User: The target is an antirestriction protein.

Target sequence: MRTTTTTPAVYVGTYHKYNCGSIFGKWFDLTEFDGREDFYEACQALHADEWDAEFMFQDQEGIPSQFVSESSIDWDFIAAYKRAEEEGREAAFIAWAEYTGECDYDAFDDAYRGEAESEEDYAREMAEDNGLLNEVPEPLRSYFDFEAWARDLFSSGYVFHDGHVFSN

Starting binder: SEEKEKLIKKLDRIIEEFEKRSKDNEDKKELVEALKKLKKLFEENPEYNPEKVDKKIKEIRKAFLKEEREEEEEEKKK

Structure prediction before any mutation:
Amino acid sequence: MRTTTTTPAVYVGTYHKYNCGSIFGKWFDLTEFDGREDFYEACQALHADEWDAEFMFQDQEGIPSQFVSESSIDWDFIAAYKRAEEEGREAAFIAWAEYTGECDYDAFDDAYRGEAESEEDYAREMAEDNGLLNEVPEPLRSYFDFEAWARDLFSSGYVFHDGHVFSN
Amino acid sequence: SEEKEKLIKKLDRIIEEFEKRSKDNEDKKELVEALKKLKKLFEENPEYNPEKVDKKIKEIRKAFLKEEREEEEEEKKK
Repeated sequence: MRTTTTTPAVYVGTYHKYNCGSIFGKWFDLTEFDGREDFYEACQALHADEWDAEFMFQDQEGIPSQFVSESSIDWDFIAAYKRAEEEGREAAFIAWAEYTGECDYDAFDDAYRGEAESEEDYAREMAEDNGLLNEVPEPLRSYFDFEAWARDLFSSGYVFHDGHVFSN
Repeated sequence: SEEKEKLIKKLDRIIEEFEKRSKDNEDKKELVEALKKLKKLFEENPEYNPEKVDKKIKEIRKAFLKEEREEEEEEKKK
């Protein structure tokens, strides 16, 4: 089963219409906009009947709750998400942003180590790829305690979250 | 009270809007029925906290918006 993400989106109404019981509004895909100003222009066009509209983001998808509220969107997050999407890393970026609360793409890129099925699977693959077991005689390699190695690794700065591995 | 009357008017409007949009969608119709039950309970129980009632309205509204989002996504895949 392949990991998928839902594109960041919000449902844009207004506080006035909400308080009057109107459900008029629209889902906007946030990645279609260059930034805050471009997005708010579209919101104002949608609610052209209100010259002084106070927009209310009444629901959201594909964006961690740290980066969106009823009245605000973190456009630094959206910009970083777009960079991740260009490289096919949006799922990993979302996972990293969820646990860190950060959205700096360079920090994500520096921290990202790859996909894994589990902490032990990553630790085993890392040991094999880096030749960690080269000094261990082949008959003894099956006795190597990968659970202990993984526990050490992931208690000393590595993080496994949603199928993705990061380092501090 | 004034708060109660405003919330009842709000519920009436939302129910009307939802009914217009729930044709041939049983999940949406269930949400309309939930709003109608909430309205009835609020009318019959003056001790109900208006803030908690409004919170429930928001929850049902969010569920309805999610259903509409899912319908839009299904239509695009056809």

All structures and outcomes here are computed, with no binding measurements behind them. What does R13N+V32A do to the binder?

Reply: It makes a much better predicted binder, and both substitutions carry forward. In helix 1, N13 rests against target G21 as arginine does, but its short amide also hydrogen-bonds to the target's C20 backbone. Position 32, in helix 2, makes no lasting contact either way. Binder R21 and F64 gain contacts with target I23, while K10 and D54 let go of target Y18. The new bond plausibly helps, though neither substitution is tested alone.

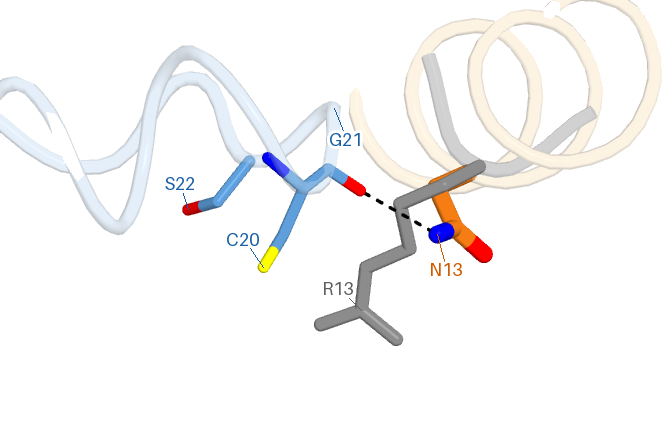
R13N beside target C20, G21 and S22, with the old side chain gray, the new one orange and target residues blue. Only one of the repeated predictions is pictured each time, with dashes for its possible hydrogen bonds; only those that persist from model to model count as bonds in the text.

User: What about R21F+R69P?

Reply: This is a much poorer predicted binder than the best design so far. In helix 1, F21 loses arginine's hydrogen bond to the target's I23 backbone and only grazes that residue. In helix 3, P69 touches target R2, giving up packing on W27 and salt bridges to D29 and E61. The binder shifts position, and proline may also distort the helix.

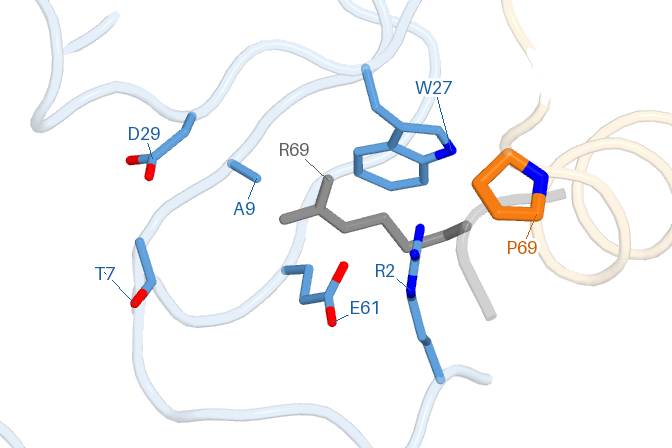
R69P with target R2, W27, D29 and E61.

User: And E17Q?

Reply: The variant is a better predicted binder and becomes the best design so far. Binder E17, in helix 1, simply lies against target I23. Q17 keeps that contact, touches target S22 and hydrogen-bonds to the I23 backbone. An amide can donate a hydrogen bond where a charged carboxylate cannot, which probably suits this loop's accessible backbone.

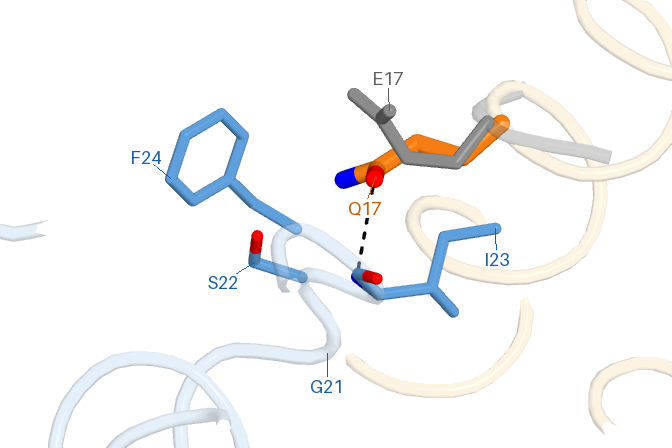
E17Q beside target S22, I23 and F24.

User: How does R61P+L65A fare?

Reply: It is a far poorer predicted binder, with no reliable placement on the target. Beforehand, R61 in helix 3 lies against target Y18 and I23 and hydrogen-bonds to Q58 and the S22 backbone, while binder L65 covers target Y11. Proline and alanine lack that reach, so the pair probably strips away central contacts.

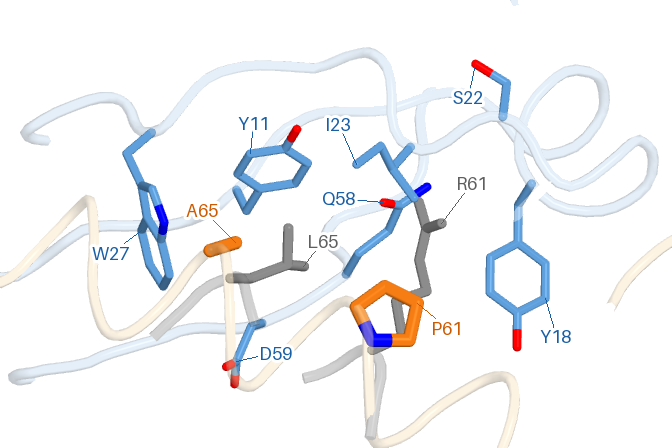
R61P+L65A laid onto the earlier pose, near target Y11, Y18, I23 and Q58.

User: What happens with I14L+R69H?

Reply: The result is a poorer predicted binder. L14, in helix 1, touches target G21 just as isoleucine does. H69 still meets target W27 and hydrogen-bonds to E61, but arginine's salt bridges to D29 and E61 disappear, as does the one from binder K76 to target D29. Mostly uncharged histidine may suit this acidic patch less well.

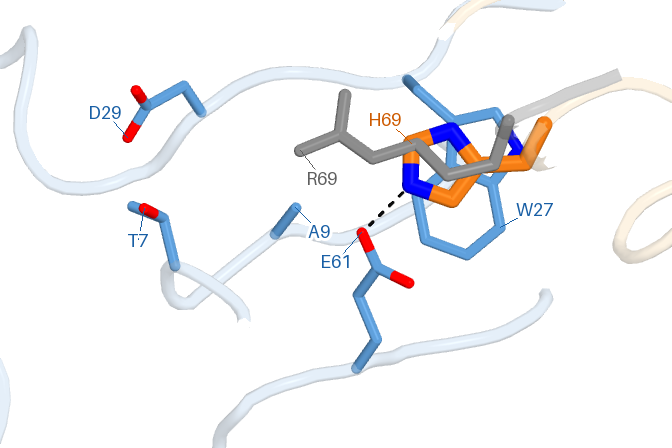
R69H beside target W27, D29 and E61.

User: And R69L+K76H?

Reply: This gives a much poorer predicted binder, whose position on the target is uncertain. The pair replaces helix 3 residues that form salt bridges, R69 with target D29 and E61, and K76 with target D29. Losing positive charge opposite those carboxylates is a likely cause.

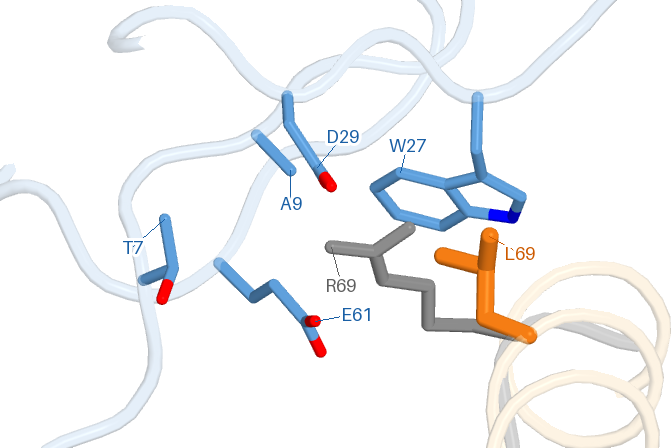
R69L laid onto the earlier pose, near target W27, D29 and E61.

User: What does Q17L+R21Q do?

Reply: It yields a far poorer predicted binder. L17 still lies against target S22 and I23, but its hydrocarbon side chain cannot hydrogen-bond. Binder Q21, shorter than arginine, scarcely reaches target I23. Both positions lose their bonds to the I23 backbone, which may loosen helix 1 from this loop.

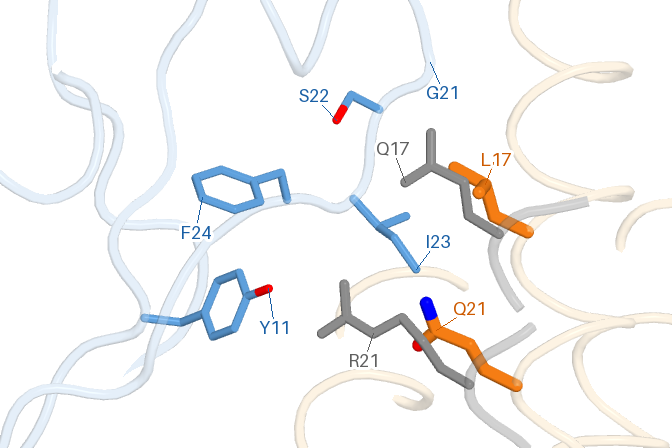
Q17L+R21Q beside target S22, I23 and F24.

User: How about Q17Y+K62I?

Reply: The variant is a much poorer predicted binder. Y17 trades glutamine's bond to the target's I23 backbone for one to S22. In helix 3, I62 only brushes target D59, where lysine sits snugly, and binder K58 loses its salt bridge to target E70. Either the lost backbone bond or the weaker charge pairing could be responsible.

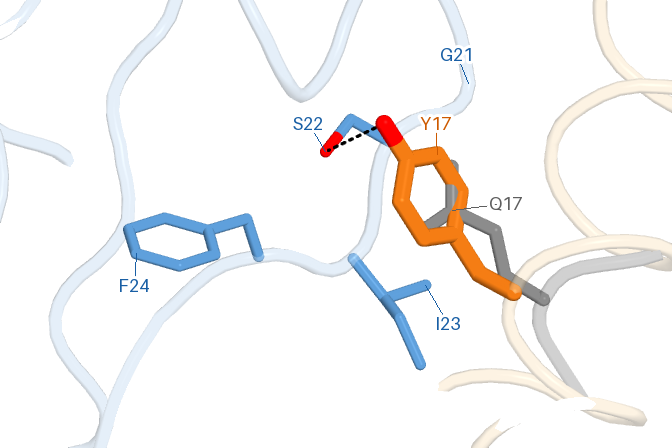
Q17Y beside target S22 and I23.

User: And Q17A+F64V?

Reply: That makes a poorer predicted binder. A17 touches target I23 but loses the backbone bond and the S22 contact. In helix 3, the F64 ring reaches target I23, whereas the smaller valine makes no lasting contact. Both substitutions plausibly weaken the hold on the same loop.

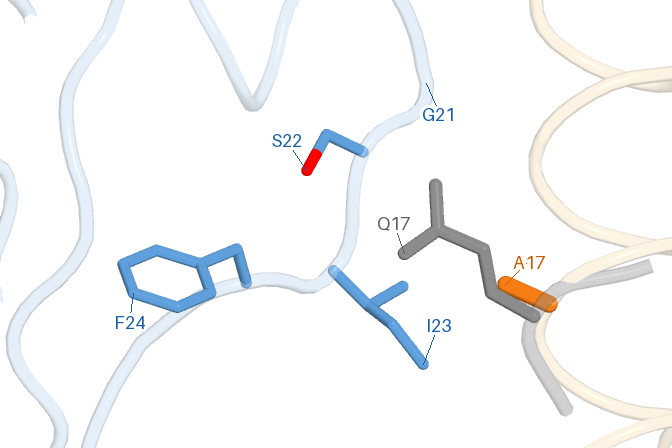
Q17A beside target S22 and I23.

User: What comes of E47D+E73L?

Reply: It is a better predicted binder, and both substitutions join the best design so far. Loop position 47 stays clear of the target. In helix 3, E73 puts a negative charge near target D29, while neutral L73 just grazes target E61. Relief of repulsion is a reasonable explanation, even as binder R69 loses its packing on E61, but E47D cannot be ruled out.

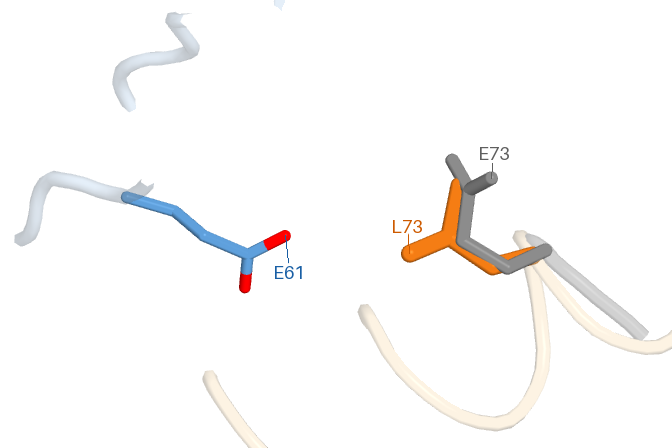
E73L near target E61.

User: What about K29R+D54Q?

Reply: Predicted binding is about the same, so neither is kept. Position 29 in helix 2 and position 54 in helix 3 have no stable target contact before or after. Binder K10 merely swaps a contact with target Y18 for one with G21.

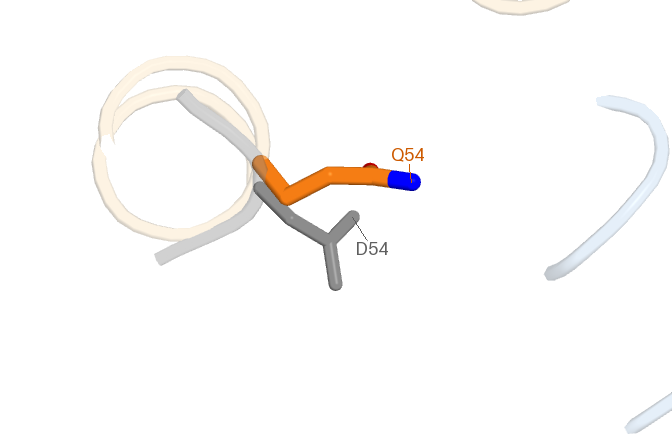
D54Q, with no target residue close enough to draw.

User: And Q17N+R21W?

Reply: This is a comparable predicted binder and is not adopted. The shorter amide of N17 bonds to the target's backbone at G21 instead of I23. Binder R21 by now only leans on target I23, and W21 covers both I23 and F24. These contacts may offset packing lost by binder K10, N13 and R61.

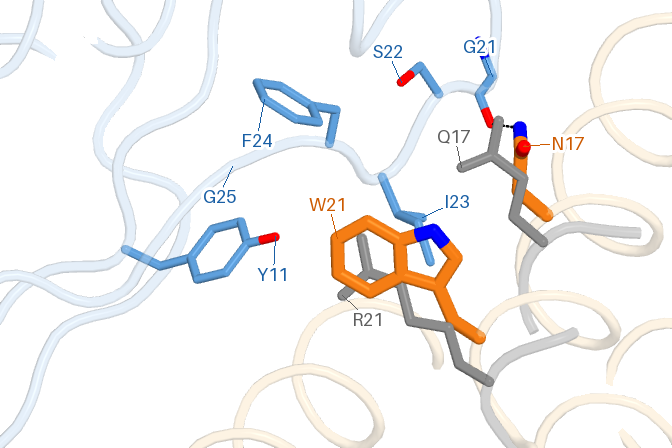
Q17N+R21W beside target G21, I23 and F24.

User: What does A34E do?

Reply: It leaves predicted binding essentially unchanged, and A34 stays. Neither side chain at this helix 2 position engages the target. Binder R69 regains packing on target E61, without evident benefit.

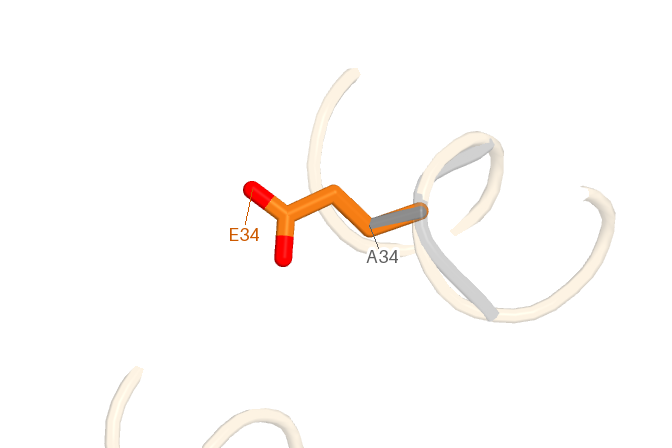
A34E, with no target residue within drawing range.

User: And K29R alone?

Reply: The variant is an equivalent predicted binder, so K29 remains. The substitution preserves a positive charge away from the interface, which probably explains the lack of effect.

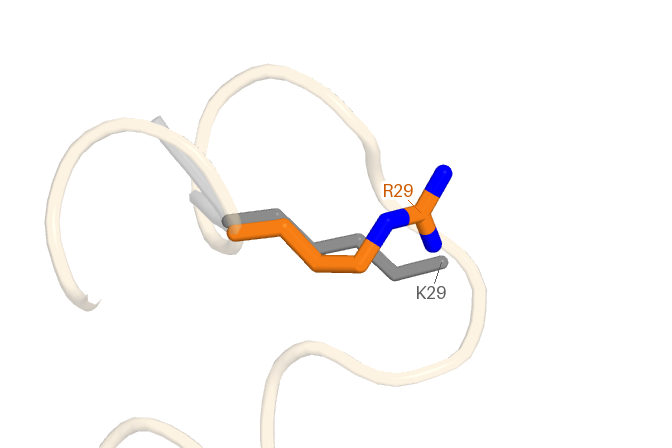
K29R, with no target residue near enough to show.

User: How does L65A+R69Q turn out?

Reply: It is a much poorer predicted binder, with no dependable bound arrangement. In the best design so far, L65 fits against target Y11 and Q58, while R69 lies on target W27 and pairs with E61. Alanine removes hydrophobic bulk and glutamine removes charge. Both losses may matter, but their shares cannot be separated.

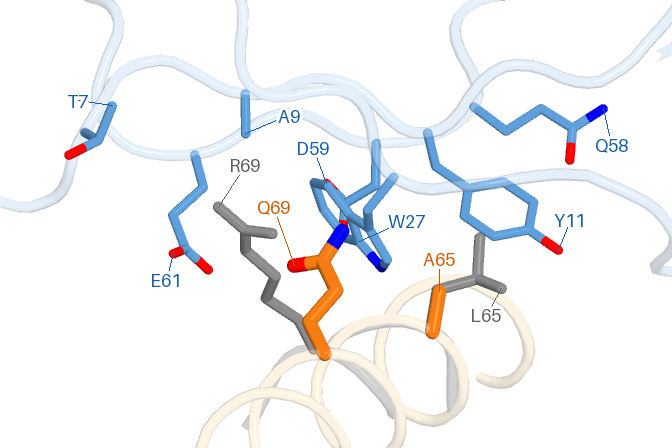
L65A+R69Q laid onto the earlier pose, near target Y11, W27, Q58 and E61.

User: What about K20E?

Reply: Predicted binding holds level, and K20 is retained. Although helix 1 meets the target, this position makes no persistent contact, which is presumably why it tolerates a charge reversal.

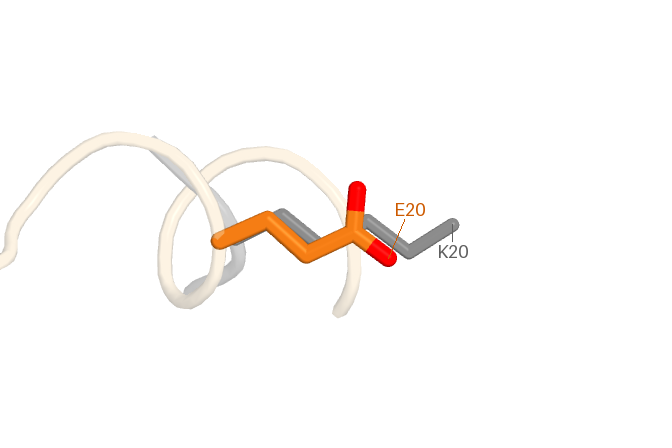
K20E, with no target residue close enough to draw.

User: And R21Q+K62R?

Reply: The pair gives a similar predicted binder and is not carried forward. Q21 nearly loses touch with target I23, while R62 rests on target D59 as lysine does. This hints that Q17L drives the loss in Q17L+R21Q, although R21 has a backbone bond to lose in that earlier design, and K62R could compensate here.

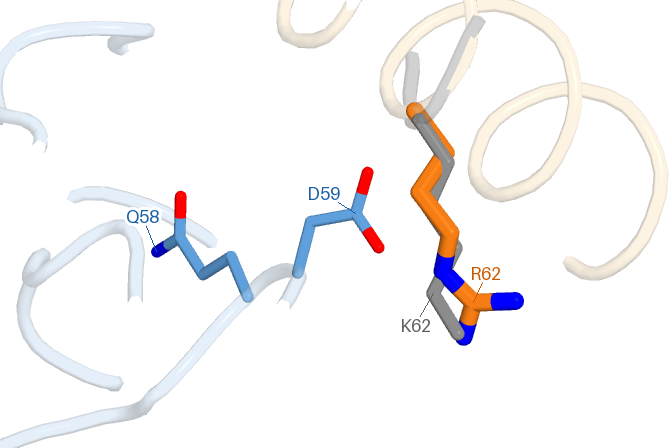
K62R beside target Q58 and D59.

User: What happens with I14L+K62R?

Reply: It is about as good a predicted binder, so the best design so far stands. L14 keeps the contact with target G21, and R62 adds a salt bridge to target D59. Binder K10 and L65 also gain packing on target G21 and I23, respectively. The contacts do not explain why these additions bring no gain.

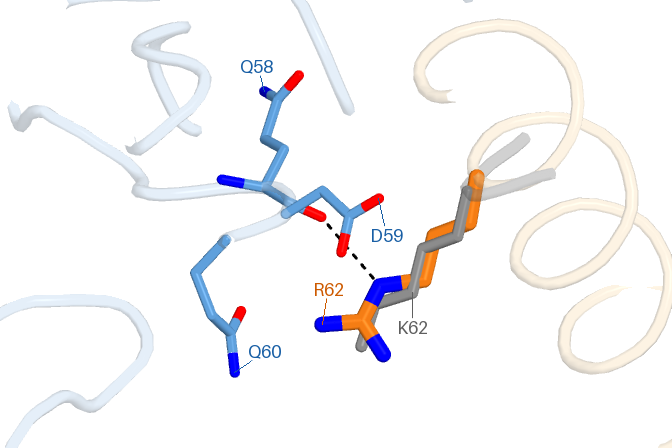
K62R beside target Q58, D59 and Q60.

User: Which design is best overall, and what does this target want?

Reply: The best carries R13N+E17Q+V32A+E47D+E73L and is a much better predicted binder than the start, with a confidently modelled interface.

Final sequence: SEEKEKLIKKLDNIIEQFEKRSKDNEDKKELAEALKKLKKLFEENPDYNPEKVDKKIKEIRKAFLKEEREEELEEKKK

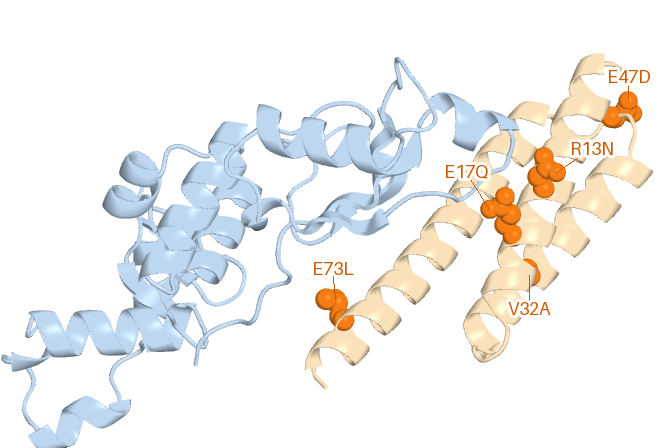
The final complex, with the target pale blue, the binder pale orange and the substituted side chains as orange spheres.

On helix 1, the predictions favor amides at positions 13 and 17 that hydrogen-bond to the backbone of the target's C20 to I23 stretch. Q17 has the clearest support, because its gain appears in isolation. Binder F18, R21, R61 and F64 surround target I23, though position 21 accepts other residues in some pairings.

On helix 3, they favor a long hydrogen-bonding arginine at 61, a hydrophobic leucine at 65 against target Y11, and an arginine at 69 spanning target W27 and E61. Positive side chains at 58, 62 and 66 complement target E70 and D59, and a neutral residue at 73 appears preferable to an acid. These preferences rest on contacts and paired substitutions, so they are less certain.

The predictions disfavor variants that put proline in helix 3, remove the charge at 62 or 69, shrink 64 or 65, or leave 17 without a bond to the target's backbone. The substitutions tried at noncontacting positions 20, 29, 34 and 54 make little predicted difference.